Redesigning a minibinder for a peptidyl-prolyl isomerase

The starting design is a 64-residue, three-helix minibinder that lies across a fungal peptidyl-prolyl cis-trans isomerase.

Target sequence: MADAGLPSGWEVRHSNSKNLPYYFNESQKQSRWEPPPGTDTEKLKSYMAEHHSAPQITSEATLNGNAGNSGKIRASHLLVKHKDSRRPSSWREAEIKRTKEEAMSIILGHESRIRSGQSSLGQLAVSESDCSSARKMGDLGFFGRGDMQKEFEEAAFQLKPGEMSHVVETASGLHLIERLE

Starting binder: QYRRLTDKEADMIAMMVFMKMKANGIEFTMEDMERTFAPLRDKYGEENYERIKDYYRDLRLSML

Here is the predicted structure of the unmutated complex.
């Protein structure tokens, strides 16, 4: 195997989602965008020029996207923050002063409007969510386990496509979560 | 060996990483987050690293 100049245990791998090389150590379960400390820069430059400057050939499975989405779901959410949220500020308000009880009252009202069919989560999120995803109707895109806070993850992964959660509390605030895919 | 970061310090580090990733348009897969945070593990140690990641997840749920 060609010498990439990497420290023992490290190898070059390719990220299909970013179309970029990265560095991986299987025994330590670590990956990095940058070469690890101790890399021989001249050898790595030679190796990358030979092995990773050529045009990327994508497989049919990668183009299909299913392999990249294994174990992932897509969900949207509406977030109502309160004064005890980890970061009590949002695009809507520089300083959020409402109590958790007030935030609960607000988000329960939103839940009622959604479950009755008066609005959708996405429609309400545009104007009412304290998350920047409001501009995307609350859409967080695809994510897997480990990506989100534990309370959010547990609620989201229990949903079937099209279902909406009860009110979920995290360190960020109070959420309604809707699974899209 | 590693000093325990204050909550404010961990939050600020997570914010700096988040703003850098957002500015570069990088998608936030778990693998991408781990690759982004690996230098932080070297610099601050495992305990602080996990705390920084937890603050990052909060930013993702509020500022993504």
């Amino acid at each position: 195997m060609a010498d990439a100049g990497l420290p023992s245990g490290w190898e070059v791998r390719h990220s299909n989602s970013k179309n970029l090389p990265y560095y991986f150590n299987e025994s330590q379960k670590q990956s990095r965008w940058e070469p690890p400390p101790g890399t021989d820069t001249e050898k790595l430059k030679s190796y990358m020029a030979e092995h990773h400057s050529a045009p990327q050939i994508t497989s049919e499975a990668t183009l299909n996207g299913n392999a990249g989405n294994s174990g992932k779901i897509r969900a949207s959410h509406l977030l109502v923050k309160h004064k005890d949220s980890r970061r009590p500020s949002s695009w809507r308000e520089a300083e959020i002063k409402r109590t958790k009880e007030e935030a609960m009252s607000i988000i329960l009202g939103h839940e009622s409007r959604i479950r009755s069919g008066q609005s959708s989560l996405g429609q309400l999120a545009v104007s009412e969510s304290d998350c920047s995803s409001a501009r995307k109707m609350g859409d967080l895109g695809f994510f897997g386990r480990g990506d989100m806070q534990k309370e959010f993850e547990e609620a989201a992964f229990q949903l079937k496509p099209g279902e909406m959660s009860h009110v979920v509390e995290t360190a960020s605030g109070l959420h309604l979560i809707e699974r899209l895919e | 060996q590693y000093r325990r970061l204050t909550d404010k310090e961990a939050d600020m580090i997570a914010m700096m990483v988040f703003m850098k990733m957002k500015a570069n348009g990088i998608e936030f897969t778990m693998e991408d987050m781990e690759r982004t945070f690996a230098p932080l593990r070297d610099k601050y140690g495992e305990e602080n690293y996990e705390r920084i990641k937890d603050y990052y997840r909060d930013l993702r749920l509020s500022m993504l």

The binder's third helix nestles L61 among target H77, M148, Q149, F152 and H175. Nearby, binder R57 hydrogen-bonds to the backbone of target G146, while binder D54, Y55, D58 and L59 meet target R86 and R87. The second helix reaches target K18, R32 and W33, and the first touches target R87.

All structures and outcomes here are computed predictions, plausible but not measured. Each mutant is compared with the parent sequence, the best design so far, and substituted positions always belong to the binder.

1. Consider E to R at position 27 with D to H at position 54. Does the pair raise, lower or preserve binding? It sharply lowers predicted binding. In the parent, binder E27 makes a backbone hydrogen bond to target K18, and binder D54 forms a salt bridge with target R86. Losing that negative charge may hurt, but the mutant cannot be placed reliably, and neither substitution can be singled out.

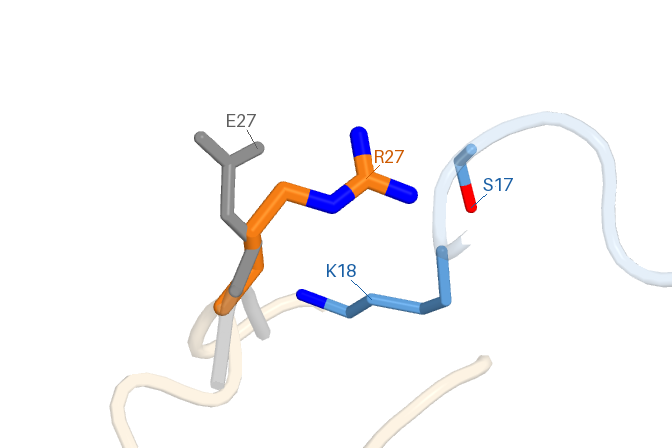
E to R at position 27, overlaid on the earlier pose near target S17 and K18, with the old side chain gray, the new one orange and target residues blue. Here and below, any dashes link polar atoms that lie close in one sampled model; only those that persist from model to model count as bonds in the text.

2. Is the mutant with P to F at position 39 a poorer binder than the parent sequence? No, it is predicted to be about equivalent, and is not kept. The proline grazes target R32 and E34, whereas phenylalanine rests against target K18 and W33. However, the binder shifts and its E27 and D32 let go of target K18, so gains and losses may cancel.

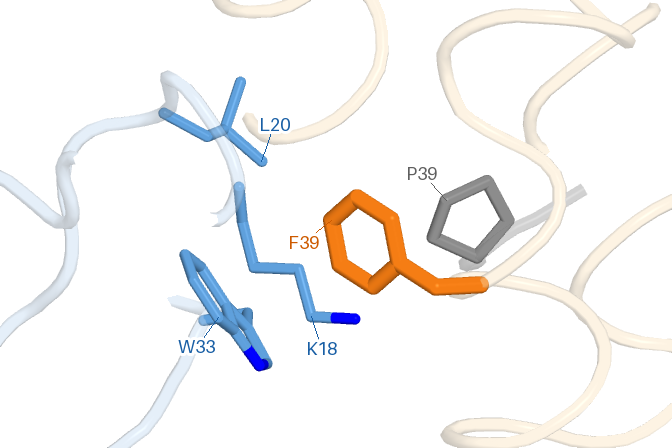
P to F at position 39 in the new pose, with target K18, L20 and W33.

3. Should K to R at position 20 count as a gain in binding? No, the predicted effect is roughly neutral, and the parent stands. The lysine has no lasting partner, and arginine keeps the same charge while only brushing target W33.

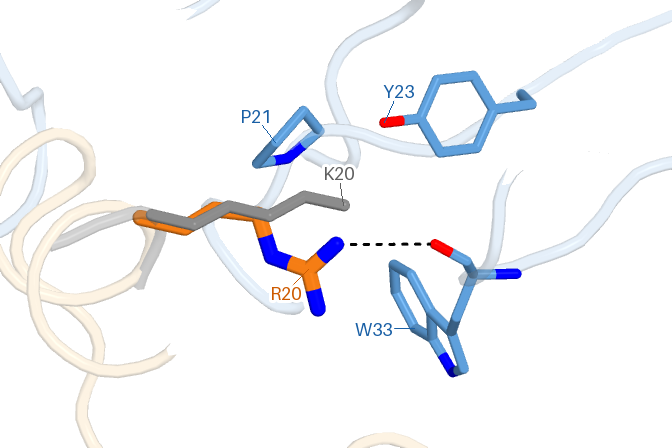
K to R at position 20 in the new pose, with target P21, Y23 and W33.

4. Take D to P at position 42 with L to F at position 59. Does binding rise, fall or hold? It is predicted to fall. In the parent, binder D42 pairs with target R32 and binder L59 leans on target R87. Proline removes a charge and tends to disrupt helices, while phenylalanine adds bulk. With no dependable pose for the mutant, either could be responsible.

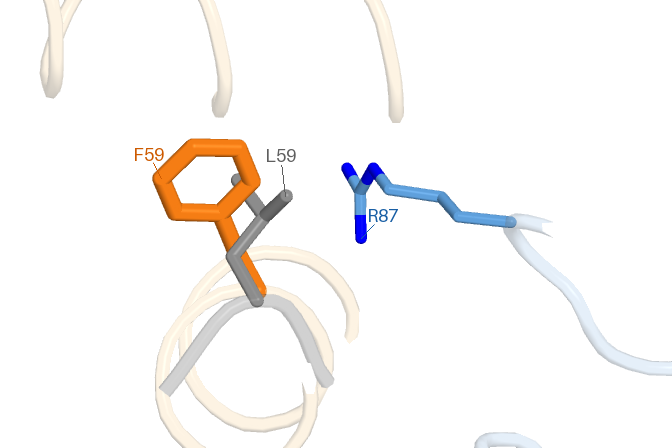
L to F at position 59, beside target R87.

5. Do K to R at position 20, T to W at position 29 and L to Q at position 64 make a poorer binder? No, they make a better one in the model, and all are carried forward. Binder residue 64 moves from target L140 to S133 as the pose shifts. Binder R20 only skims target E34, and binder W29, like the threonine before it, lightly touches the area around target K72. These contacts do not explain the gain.

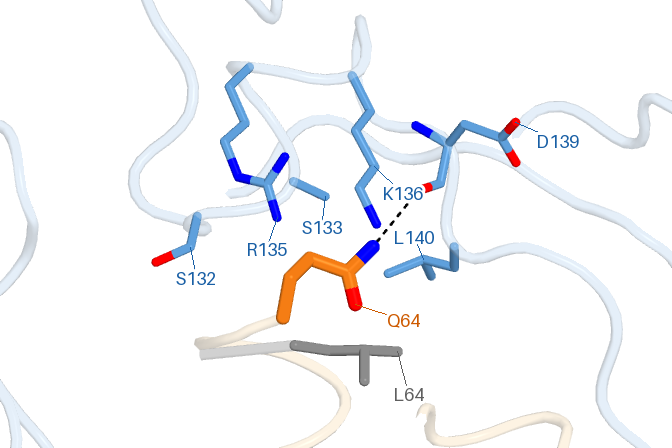
L to Q at position 64 in the new pose, with target S132, S133, K136 and L140.

6. Is Y to D at position 55 a gain-of-binding substitution? No, it is predicted to lose binding. The tyrosine lies against target R86, and aspartate replaces that packing with a salt bridge. Meanwhile the pose shifts and binder D54 loses its own bridge to that arginine. The mutant seems to give up an aromatic surface merely to relocate a charge pair.

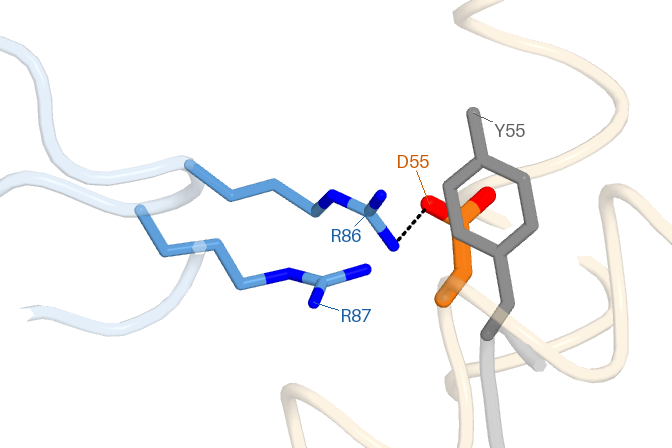
Y to D at position 55, with target R86 and R87.

7. Consider E to M at position 27 with F to Y at position 37. Is binding raised, lowered or preserved? Predicted binding is raised, and this becomes the parent sequence. Binder Y37 settles against target L20, where phenylalanine had no stable contact, while residue 27 remains marginal. In the shifted pose, binder W29 presses against target K72 and D147 and hydrogen-bonds to the backbone of target F142, so some of the benefit may be indirect.

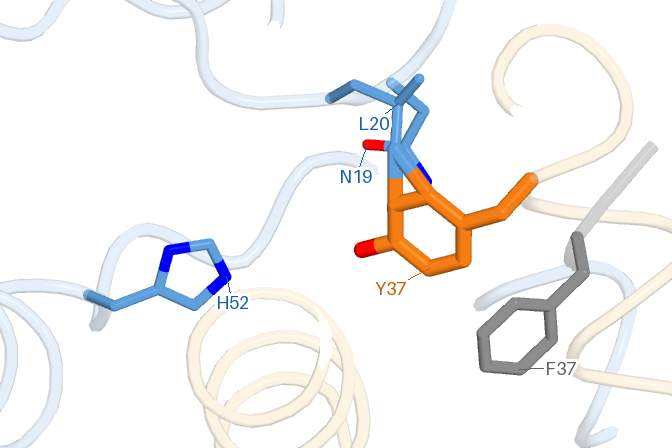
F to Y at position 37 in the new pose, with target N19, L20 and H52.

8. On this parent, does P to F at position 39 give a poorer binder? Yes, a far poorer one is predicted. Phenylalanine trades proline's faint touch on target L20 for packing against target K18. The binder moves, and its W29 loses its hold on target K72, F142 and D147. The local contact apparently costs a more valuable one elsewhere.

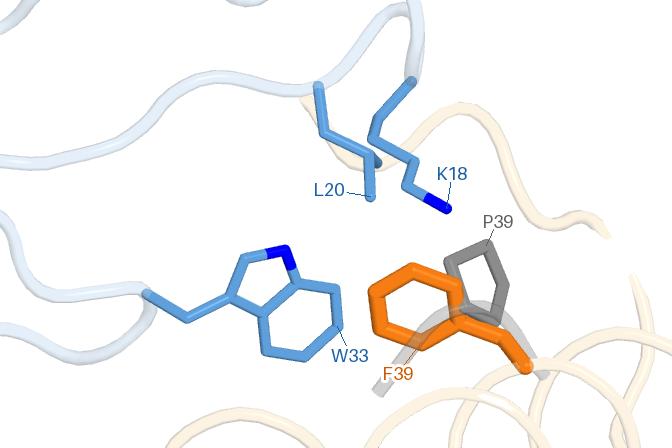
P to F at position 39, with target K18, L20 and W33.

9. Do M to R at position 12, I to M at position 26 and Q to M at position 64 amount to a gain? No, modelled binding drops. Binder M12 fits against target P35, T41 and L44, a largely nonpolar patch that arginine fails to engage. Methionine at 64 still touches target L140 but lacks the parent's hydrogen bonds to target K136 and L140. Residue 26 has no steady partner either way, making the other substitutions likelier causes.

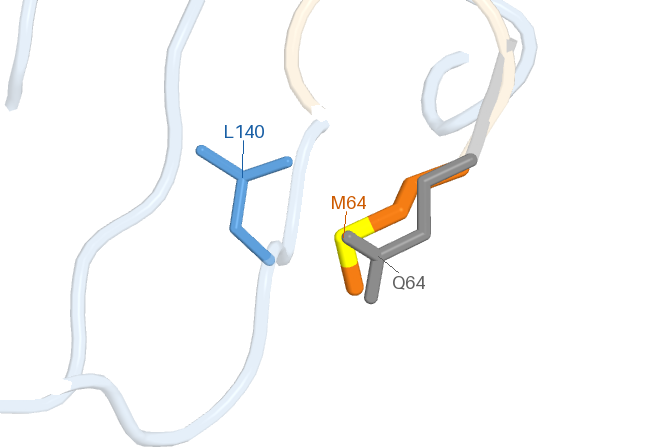
Q to M at position 64 in the new pose, beside target L140.

10. Take A to G at position 38, K to L at position 43 and L to I at position 59. Do they raise, lower or preserve binding? They are predicted to raise it, and all are kept. Residue 38 has no steady contact before or after, leucine at 43 gives up lysine's packing on target W33, and residue 59 stays against target R87. The pose shifts, but the contacts offer no clear reason for the improvement.

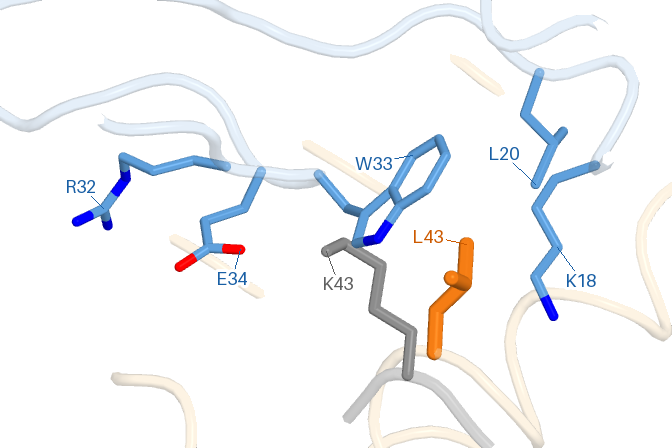
K to L at position 43, with target K18, L20, R32, W33 and E34.

11. With those in place, is P to F at position 39 poorer than the parent sequence? No, it is predicted to bind better, and is carried forward. Where proline had no regular partner, the ring lies against target K18 and W33, whose hydrocarbon chain and indole suit an aromatic neighbor. This time binder W29 holds on, binder D11 gains a salt bridge to target K45, and binder M12 gains packing on target L44 and K45. Phenylalanine seems to help when the rest of the interface can accommodate it.

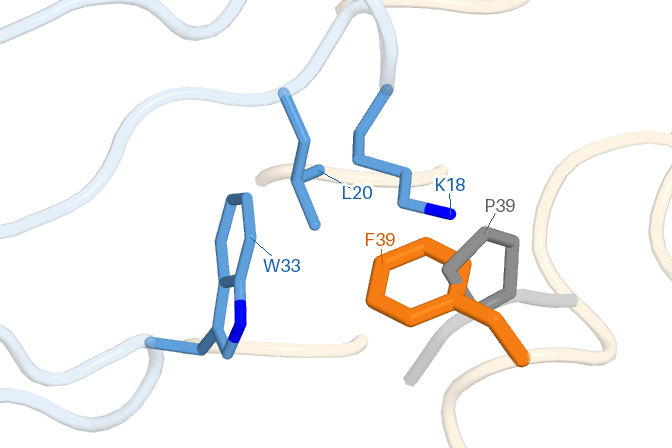
P to F at position 39, alongside target K18, L20 and W33.

12. Should R to N at position 57 be considered a gain in binding? No, a large loss is predicted. The shorter asparagine still touches target M148 and Q149, but loses arginine's packing on target D147 and its hydrogen bond to the backbone of target G146. Arginine's reach, and perhaps its charge beside an aspartate, appear to outweigh the contacts that form elsewhere on the helix.

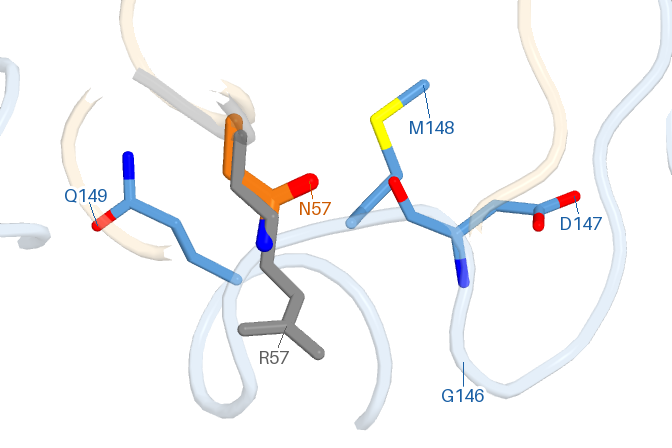
R to N at position 57, with target G146, D147, M148 and Q149.

13. Consider L to V at position 5, N to E at position 24 and R to I at position 60. Does binding rise, fall or hold? It falls steeply in the model. The smaller valine loses target E34, glutamate adds contacts with target N19 and I57, and residue 60 stays on target M148. Elsewhere, binder R20 loses packing on target H14 and N19, and binder W29 leaves target K72. The glutamate may displace binder R20, though its effect is not isolated.

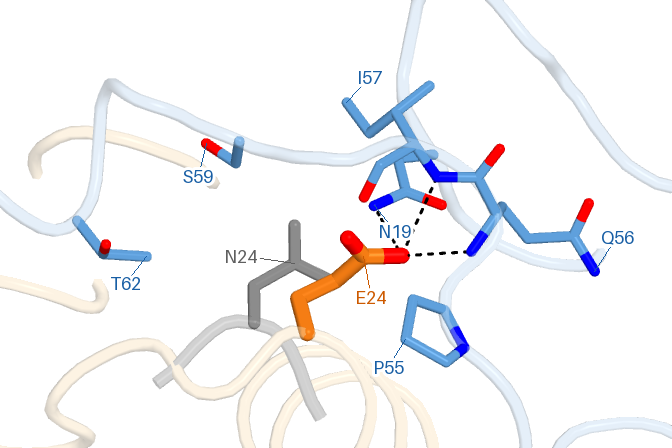
N to E at position 24, with target N19, P55, Q56 and I57.

14. Is the mutant with F to Q at position 39 a poorer binder? Yes, it is predicted to be much poorer. Glutamine does not maintain the ring's contacts with target K18 and W33. The pose also shifts, taking binder L5 and E9 off target E34. A flexible polar side chain seems a poor replacement for an aromatic face in this parent.

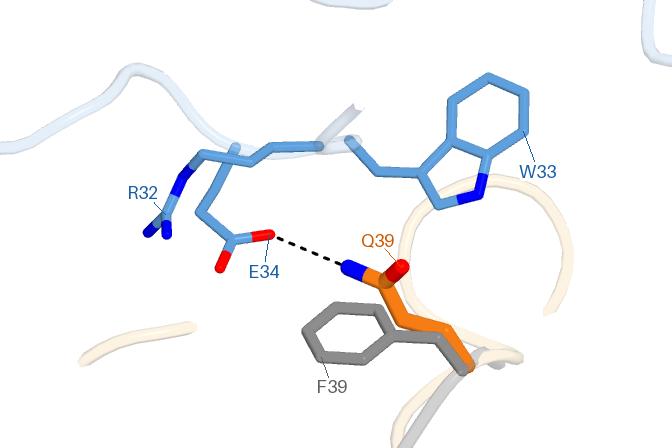
F to Q at position 39 in the new pose, with target R32, W33 and E34.

15. Do L to R at position 5, A to Q at position 23 and D to Y at position 58 bring a gain? No, they bring a heavy predicted loss of binding. In the parent, binder L5 touches target E34 and binder A23 touches target S53. Binder D58 rests on target R86, pairs with target R87 and hydrogen-bonds to target S172. Removing an acid beside these arginines is plausibly costly, but the mutant's placement is too uncertain to assign blame.

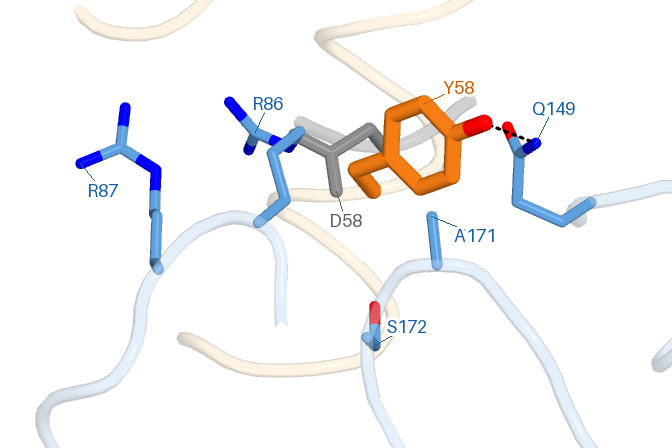
D to Y at position 58, with target R86, R87, Q149, A171 and S172.

16. Take W to S at position 29, M to L at position 63 and Q to L at position 64. Is binding raised, lowered or preserved? Predicted binding is greatly lowered. Serine merely grazes target D147, giving up tryptophan's contacts with target K72 and F142. Residue 63 stays peripheral, leucine at 64 loses the hydrogen bond to target L140, and binder L61 slips off target H77. The missing indole is a likely contributor, though it is not tested alone.

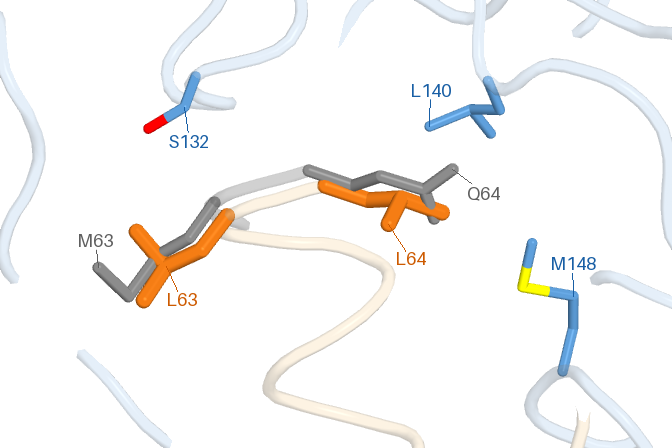
Q to L at position 64 and M to L at position 63, with target S132, L140 and M148.

17. Do R to F at position 35, F to M at position 39 and R to E at position 57 make a poorer binder? Yes, a far poorer one is predicted. No reliable pose emerges. In the parent, binder R35 touches target N64, binder F39 meets target K18 and W33, and binder R57 lies against target D147. Glutamate could repel that aspartate, and losing the ring at 39 may add to the damage.

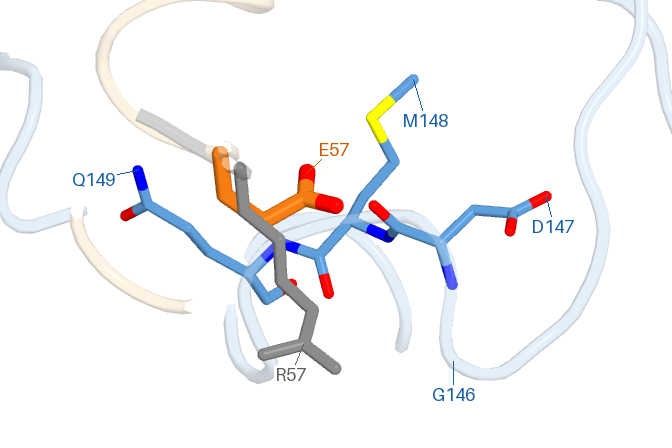
R to E at position 57, overlaid on the earlier pose with target G146, D147, M148 and Q149.

The best design overall is mutant 11, predicted to bind far better than the start. It carries R20, M27, W29, Y37, G38, F39, L43, I59 and Q64.

Final sequence: QYRRLTDKEADMIAMMVFMRMKANGIMFWMEDMERTYGFLRDLYGEENYERIKDYYRDIRLSMQ

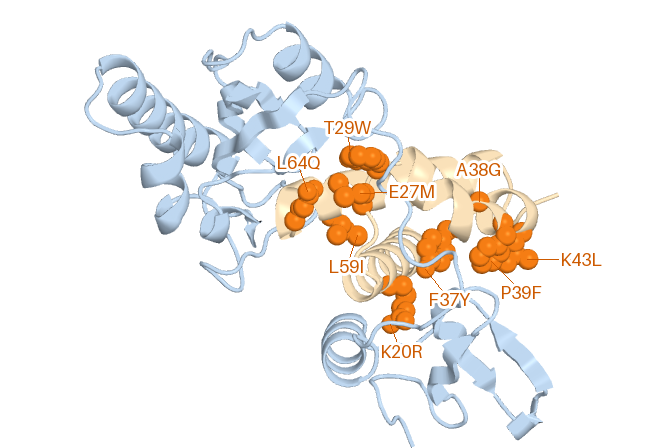
The final complex, with the target pale blue, the binder pale orange and side chains that differ from the start as orange spheres.

What does this target want from a binder? On the third helix, the predictions favor a long, positive arginine at 57 beside target G146 and D147, and tyrosine over aspartate at 55 against target R86. Binder L61 occupies the pocket around target M148 and F152 but is never varied. Acids at 54 and 58 border target R86 and R87, and glutamine at 64 hydrogen-bonds to target L140, though these positions change only alongside others.

Elsewhere, the predictions favor aromatic side chains: binder W29 against target K72 and D147, binder Y37 against target N19 and L20, and binder F39 against target K18 and W33. Of these, only F39 is tested alone, and it is neutral, very harmful or helpful depending on the parent. The favored design also sets a nonpolar M12 against target P35 and L44, and a hydrogen-bonding R20 beside target N19.

The predictions argue against shortening residue 57 or reversing its charge, swapping established aromatics for smaller polar residues, and, less certainly, removing the acids at 54 and 58 or placing proline at 42. They also disfavor new contacts that pull binder W29 out of place.